The target is a nucleoside diphosphate kinase from a protostome animal, an enzyme that moves phosphate groups between nucleotides. Its binding site spans helices, loops and a short stretch of strand, with aromatic and aliphatic side chains beside a polar region rich in arginine.

Target sequence: MERTFIMVKPDGVQRGLVGEIIQRFERRGYKLIAVKMIHASEQLLQTHYEALKSLPFFTNLVAYMSSGPVVPMVFEGRKAVENGRTMLGATRPEASCPGSIRGDFCQDVGRNVVHGSDSVESANREINLWFSPLELCRYEQGINTWIHE

The binder is a 72-residue minibinder with three helices.

Starting design: QRRFSRSRRERKRLLNELDRLYRELERRARSPRGARAARRVERRAIEILADFGDLESLAEAVEIMRRELRRR

Co-folded model of the target and the binder:
């Protein structure tokens, strides 16, 4: 079953939207596989943003993201990556549909509260970077037959 | 595989454009007014790229820099 990486960013944590974001995914029928709250190390962030390291502001980006807690999480279900991004809304909140997280809760692009992987390849990379295999839970949902045919 | 290659090519294109635009912004930052504008744009780009460099975030950072460079 497809998995996606979702992460509540420092602004989303400060706004108290962690529970709301988890609830929306679970209500859609996505299975929660992992979640944690961490102060990300600079080393983790340097690896995560490795594609951006040639940019002059790379050090400031890493410092910004390491200055407060984030909440990475993994959800599993049909088309989790594509549907996860639809549920988040567009990067710009003013372009986000009502009912999406950003459309409902955000005003500005620099405060769009949450990240979701943009491809299955990116999702796999981000999951493996942010979680060890021991942090990914395998379990059967009792309601699985009411979500899937 | 081809979908992953297209995404990777577009990411590289956006990163190259972002680097080019930032260097132009740095050239304008030789004045105090230009320096303040450059720092403001950098902060905005950092906040947007905190969305971990996905294609939409990269494209938005590029557009913000283009918009600033269109200002005199």
């Amino acid at each position: 079953m497809e998995r996606t990486f979702i992460m509540v960013k420092p602004d989303g944590v400060q706004r108290g939207l962690v529970g709301e974001i988890i609830q929306r995914f679970e209500r859609r029928g996505y299975k929660l596989i992992a979640v944690k709250m961490i102060h990300a190390s600079e080393q983790l962030l340097q690896t995560h943003y490795e594609a951006l390291k040639s940019l002059p502001f790379f050090t400031n980006l890493v410092a910004y993201m390491s200055s407060g807690p984030v909440v990475p999480m993994v959800f599993e279900g049909r088309k989790a990556v594509e549907n996860g991004r639809t549920m988040l809304g567009a990067t710009r909140p003013e372009a986000s549909c009502p009912g999406s997280i950003r459309g409902d809760f955000c005003q500005d692009v620099g405060r769009n509260v949450v990240h979701g992987s943009d491809s299955v390849e990116s999702a796999n990379r981000e999951i493996n970077l942010w979680f060890s295999p021991l942090e990914l839970c395998r379990y059967e949902q009792g309601i699985n037959t009411w979500i899937h045919e | 595989q081809r979908r992953f290659s297209r995404s990777r090519r577009e990411r590289k294109r956006l990163l190259n454009e972002l680097d080019r635009l930032y260097r132009e912004l740095e050239r304008r930052a030789r004045s105090p007014r230009g320096a303040r504008a450059a720092r403001r744009v950098e902060r905005r780009a950092i906040e947007i790229l905190a969305d971990f460099g996905d294609l939409e975030s990269l494209a938005e950072a590029v557009e913000i820099m283009r918009r600033e460079l269109r200002r005199r």

Every structure and binding outcome here is a computed prediction, with no affinity measurement behind it. Each round edits the best design so far, and only improvements are carried forward.

Round 1 tries L49->W in the binder's second helix, where the leucine rests against target F57 and L61. For this edit, the model expects binding to fall, so leucine stays. No reliable bound arrangement emerges, which leaves no new contacts to inspect. The rigid double ring of tryptophan may be too large for a space that accepts leucine.

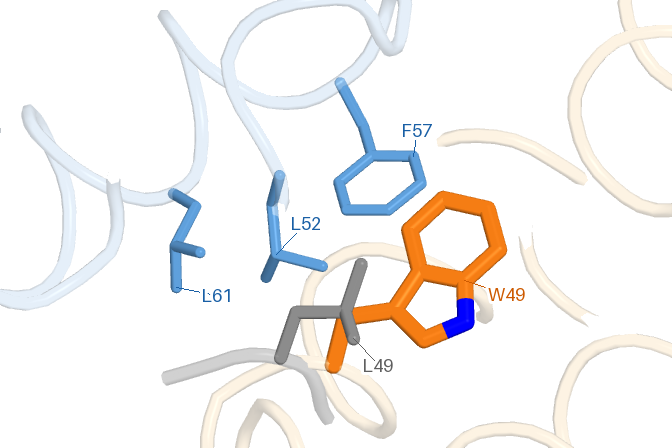
L49->W, with the old side chain in gray, the new one in orange, and target L52, F57 and L61 in blue. Only one of the repeated predictions is pictured each time, with dashes for its possible hydrogen bonds; only those that persist from model to model count as bonds in the text.

Round 2 tries F52->S in the loop after the second helix. The phenylalanine lies among target M7, H48, Y49, M65, H115 and W130. Probably, the edit leaves the binder holding the target more tightly, and it is kept. Serine only grazes target R85 and H115, and two polar links to target D118 disappear, while binder L15 gains contact with target L55. These contacts do not readily explain the gain, though the ring may have been crowded.

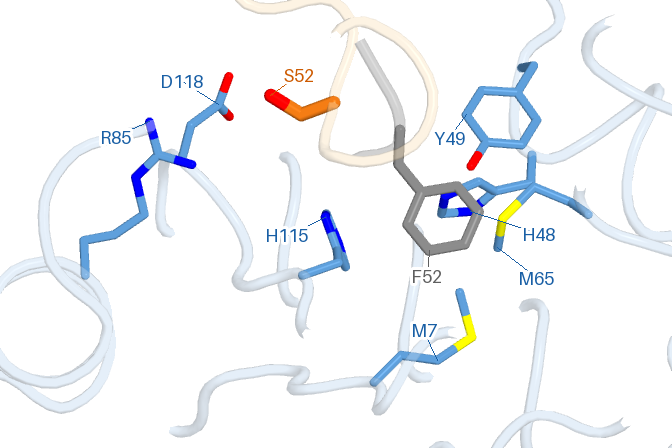
F52->S, shown with target M7, H48, Y49, M65, R85 and H115.

Round 3 tries D54->Q in the same loop. The aspartate forms a salt bridge with target R85 and lies against the like-charged target D118. With glutamine in place, the binder is predicted to fall far short of the best design so far, and aspartate stays. The complex cannot be modelled with confidence. Attraction to the arginine plausibly matters more than repulsion from the neighboring acid.

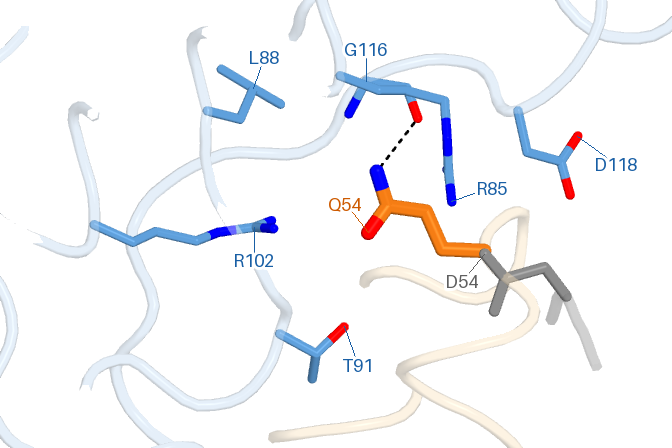
D54->Q, shown with target R85, T91, R102 and D118.

Round 4 tries A50->T in the second helix. The alanine touches target Y64 and M65 and has a backbone hydrogen bond to target Y49. For this edit, the model expects binding to rise, and it is carried forward. Threonine keeps that bond, adds a hydrogen bond to target K9, and fits against target Y49, L61 and M65. Its hydroxyl and methyl groups seem to suit a partly polar, partly hydrophobic spot.

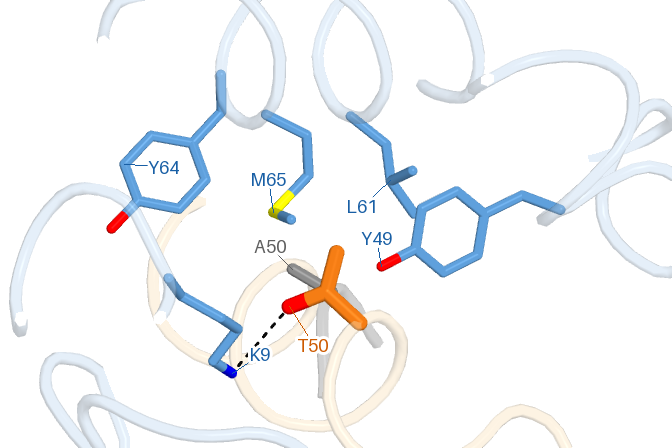
A50->T among target K9, Y49, L61, Y64 and M65.

Round 5 tries L18->Q in the first helix, where the leucine meets target L55. Probably, this leaves the binder holding the target far less tightly, so leucine stays. No trustworthy placement of the binder results. A likely reason is that a polar amide covers a hydrophobic surface poorly, giving up water without finding a new hydrogen-bond partner.

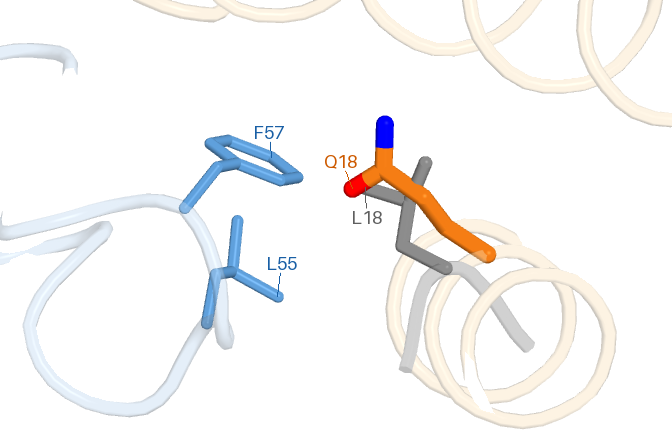
L18->Q beside target L55 and F57.

Round 6 tries G53->M in the binder's loop, where the glycine only brushes target L52. With methionine in place, the binder is predicted to outperform the best design so far, and the edit is kept. The new side chain lies against target Y49 and L52, probably covering hydrophobic surface that glycine cannot reach. A close approach between two positive residues, binder R67 and target R92, also disappears.

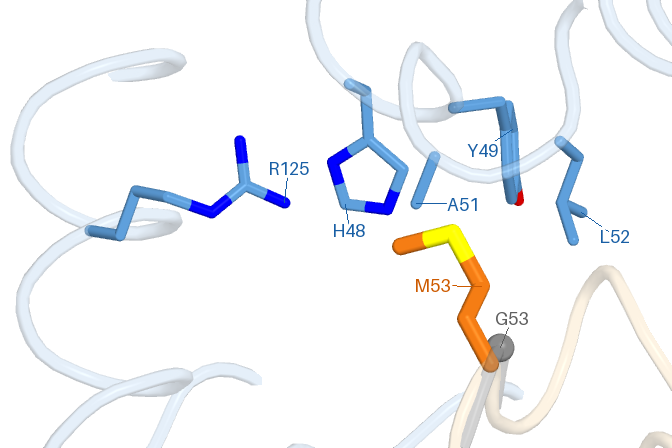
G53->M, shown with target H48, Y49, A51 and L52.

Round 7 tries D51->L at the end of the second helix. The aspartate makes salt bridges with target R85 and R102, a hydrogen bond to target T91 and a backbone bond to target H115. For this edit, the model expects binding to fall sharply, and it is dropped. The binder shifts, placing leucine among target M7, K9, M65, V70 and W130, and the first helix loses contacts with target L55 and P56. Housing the hydrophobic side chain appears to pull the binder out of its seat.

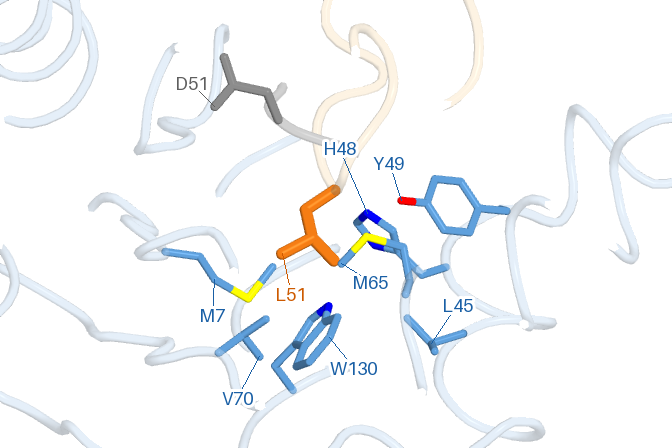
D51->L, with the old binder laid onto the new pose, near target M7, Y49, M65, V70 and W130.

Round 8 tries D19->T in the first helix, where the aspartate sits against target P56. Probably, the edit leaves the binder gripping the target more tightly, and it is kept. Threonine touches the same proline, so the contacts alone do not explain the gain. An uncharged residue may be easier to hold beside the nonpolar ring.

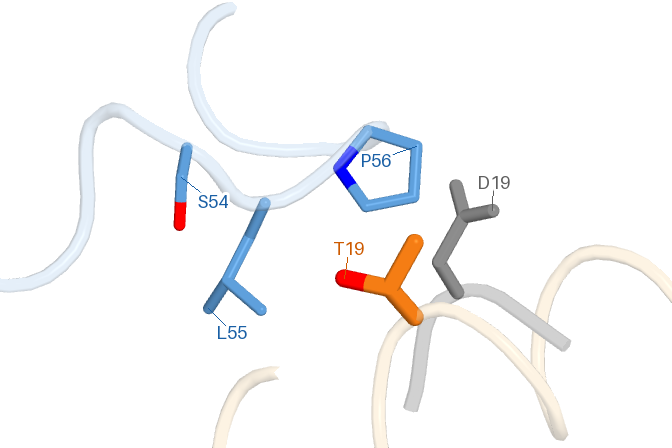
D19->T beside target S54, L55 and P56.

Round 9 tries Y22->M, one helical turn further along, where the tyrosine covers target P56 and F57. With methionine in place, the binder is expected to roughly match the best design so far, so tyrosine stays. Methionine keeps both contacts, which suggests that hydrophobic coverage here does not require an aromatic ring.

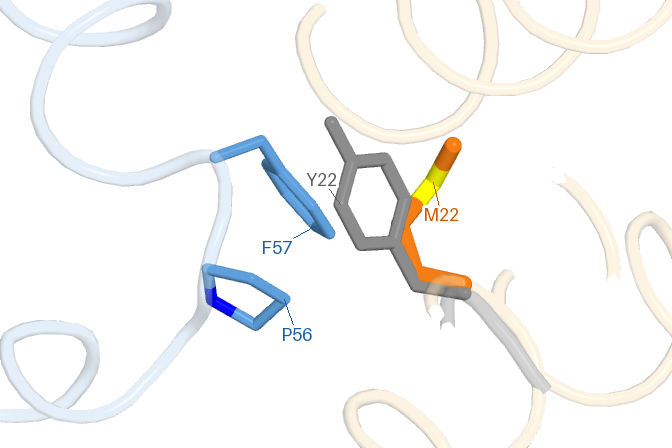
Y22->M, shown with target P56 and F57.

Round 10 tries E42->D in the second helix. The glutamate lies along target F57 and N60 and hydrogen-bonds to the latter. For this edit, the model expects binding to fall steeply, and glutamate stays. Aspartate scarcely reaches target F57 and loses N60, and first-helix contacts with target L55 and P56 go too. Since the charge is unchanged, the likely cause is a side chain one carbon too short.

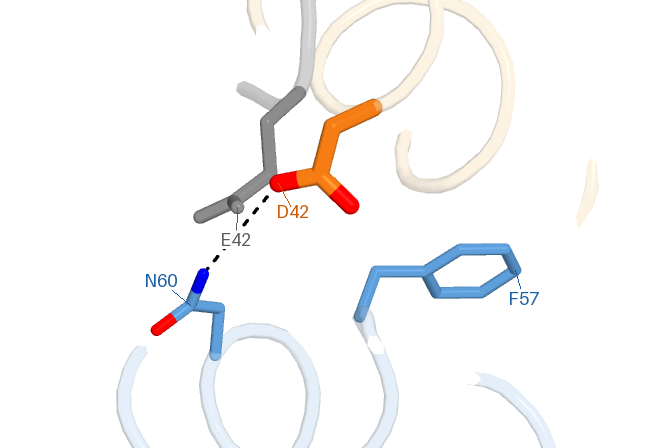
E42->D beside target F57 and N60.

Round 11 tries E60->D in the third helix, where the glutamate leans on target R92 and forms a salt bridge with it. Probably, this leaves the binder holding the target about as tightly, and the edit is not adopted. Aspartate loses the packing but keeps the salt bridge, perhaps because the long, flexible arginine can meet either acid.

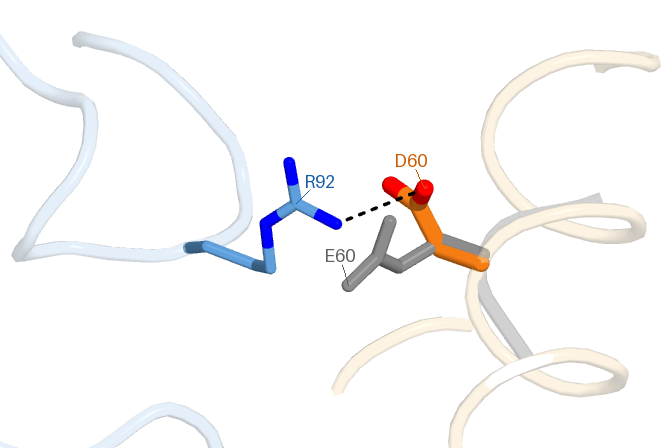
E60->D, shown with target R92.

Round 12 tries T19->S in the first helix, where the threonine touches target P56. With serine in place, the binder is predicted to be about level with the best design so far, so threonine stays. Serine also touches the proline. The methyl group thus seems dispensable, and the earlier gain here more likely reflects removing the charge.

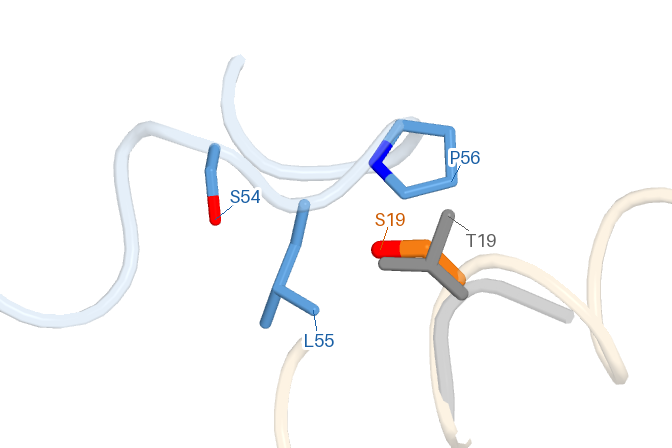
T19->S beside target S54, L55 and P56.

Round 13 tries D51->G at the end of the second helix. The aspartate now has a salt bridge with target R102, a hydrogen bond to target T91 and a backbone bond to target H115. For this edit, the model expects binding to rise, and it is kept. Glycine gives up the side-chain interactions, retains the bond to target H115 and adds a backbone-to-backbone hydrogen bond with target G116. Binder T50 also gains a backbone bond to target H115, and binder M53 reaches target H48. Removing the side chain probably lets the main chain settle closer.

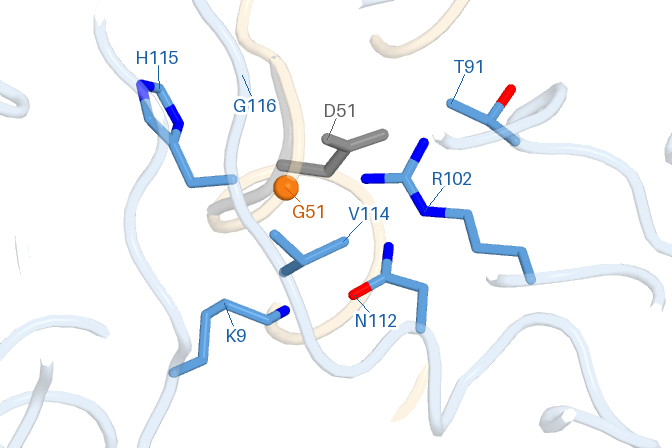
D51->G, shown with target T91, R102, H115 and G116.

Round 14 tries E47->Q in the second helix. The glutamate touches target Y64, G110 and R111, forms a salt bridge with that arginine, and has backbone hydrogen bonds with target K9 and N112. Probably, the edit leaves binding about as tight, so glutamate stays. Glutamine loses the salt bridge but adds hydrogen bonds to target K9, Y64 and the backbone of N112, which may make up the difference.

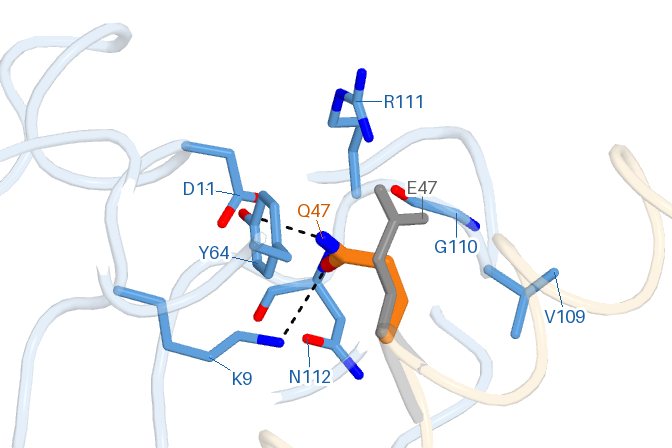
E47->Q among target K9, Y64, G110, R111 and N112.

Round 15 tries R43->K in the second helix, where the arginine lies near the likewise positive target R111. With lysine in place, the binder is expected to do about as well as the best design so far, and arginine stays. Lysine puts the same charge near the same neighbor, so any repulsion presumably persists.

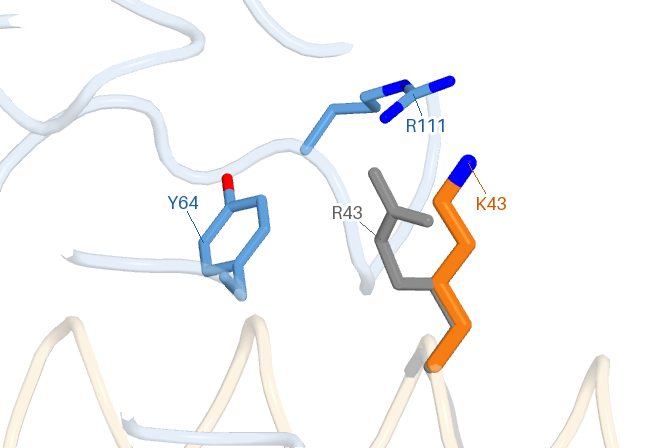
R43->K, shown with target Y64 and R111.

Round 16 tries T50->Y in the second helix. The threonine hydrogen-bonds to target K9, has backbone bonds to target Y49 and H115, and rests on target Y49, L61 and M65. For this edit, the model expects binding to fall greatly, so threonine stays. Tyrosine presses on target K9, P10, Y64 and M65 and trades those hydrogen bonds for a backbone bond to K9. Elsewhere, contacts with target L55, P56 and F57 are lost. The spot seems to have room for a little more than alanine, but not for this ring.

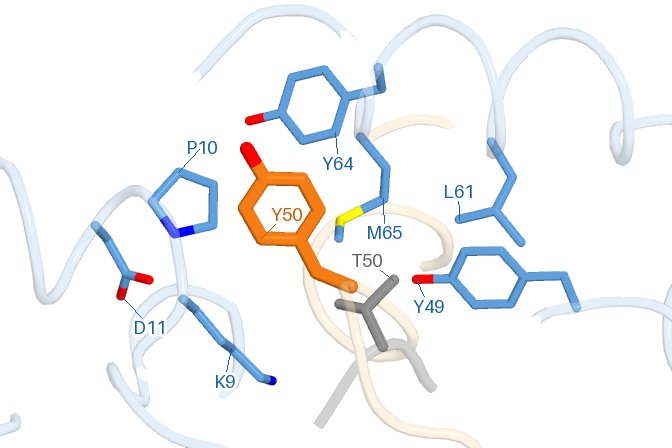
T50->Y among target K9, P10, Y49, L61, Y64 and M65.

Round 17 tries G51->Y at the end of the second helix, where the glycine backbone bonds to target H115 and G116. Probably, this leaves the binder holding the target far less tightly, and glycine stays. Tyrosine reaches target M7, P10, L45, M65, V70 and W130, but the bond to G116 goes, as do binder E47's backbone bonds with target K9 and N112. As with leucine here, burying a large side chain appears to cost more in overall fit than it returns.

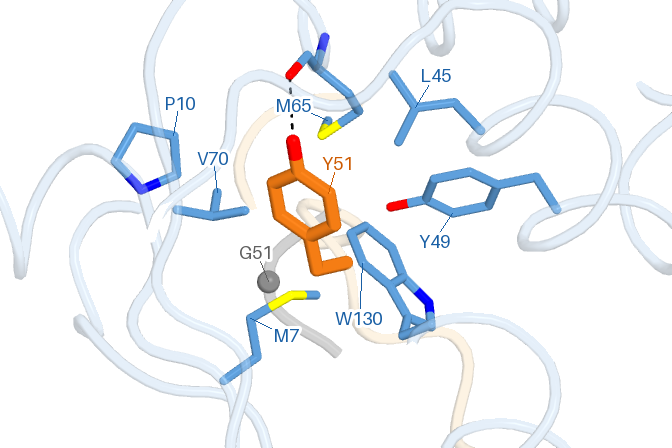
G51->Y, with the old binder laid onto the new pose, near target M7, P10, L45, M65, V70 and W130.

The best design overall comes from round 13 and carries D19->T + A50->T + D51->G + F52->S + G53->M. It is predicted to bind far better than the starting design, and its interface is modelled with confidence.

Final design: QRRFSRSRRERKRLLNELTRLYRELERRARSPRGARAARRVERRAIEILTGSMDLESLAEAVEIMRRELRRR

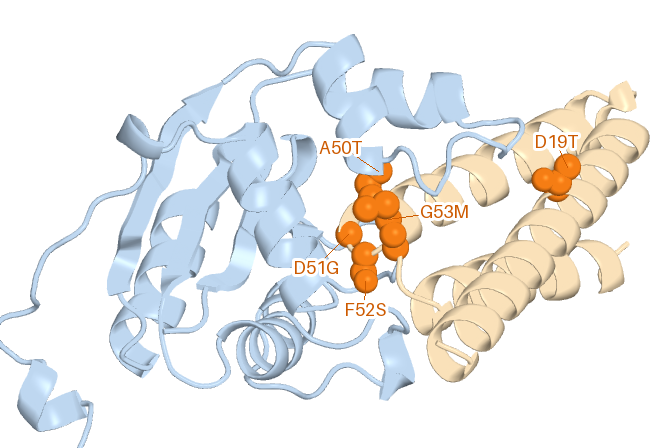
The whole final complex, with the target in pale blue, the binder in pale orange, and side chains that differ from the start as orange spheres.

Against this target, the predictions favor hydrophobic cover for its L55, P56 and F57 patch. On the binder, that means leucine at 18 and 49, tyrosine or methionine at 22, and a small neutral residue, threonine or serine, at 19. Glutamate at binder position 42 supplies the length to reach target N60.

Where the binder's second helix turns into a loop, the predictions favor a close fit: threonine at 50 to meet target K9, glycine at 51 for backbone bonds to target H115 and G116, a small serine at 52, and methionine at 53 to cover target H48, Y49 and L52. They also favor aspartate at binder position 54, opposite target R85. Binder positions 43, 47 and 60 tolerate the conservative swaps tried.

The predictions count against a polar amide at binder position 18, a shorter acid at 42, loss of the charge at 54, and bulky rings at 49 through 52, with even leucine disfavored at 51. In that stretch, a side chain that touches more of the target can still give weaker predicted binding, probably because it disturbs how the rest of the binder sits.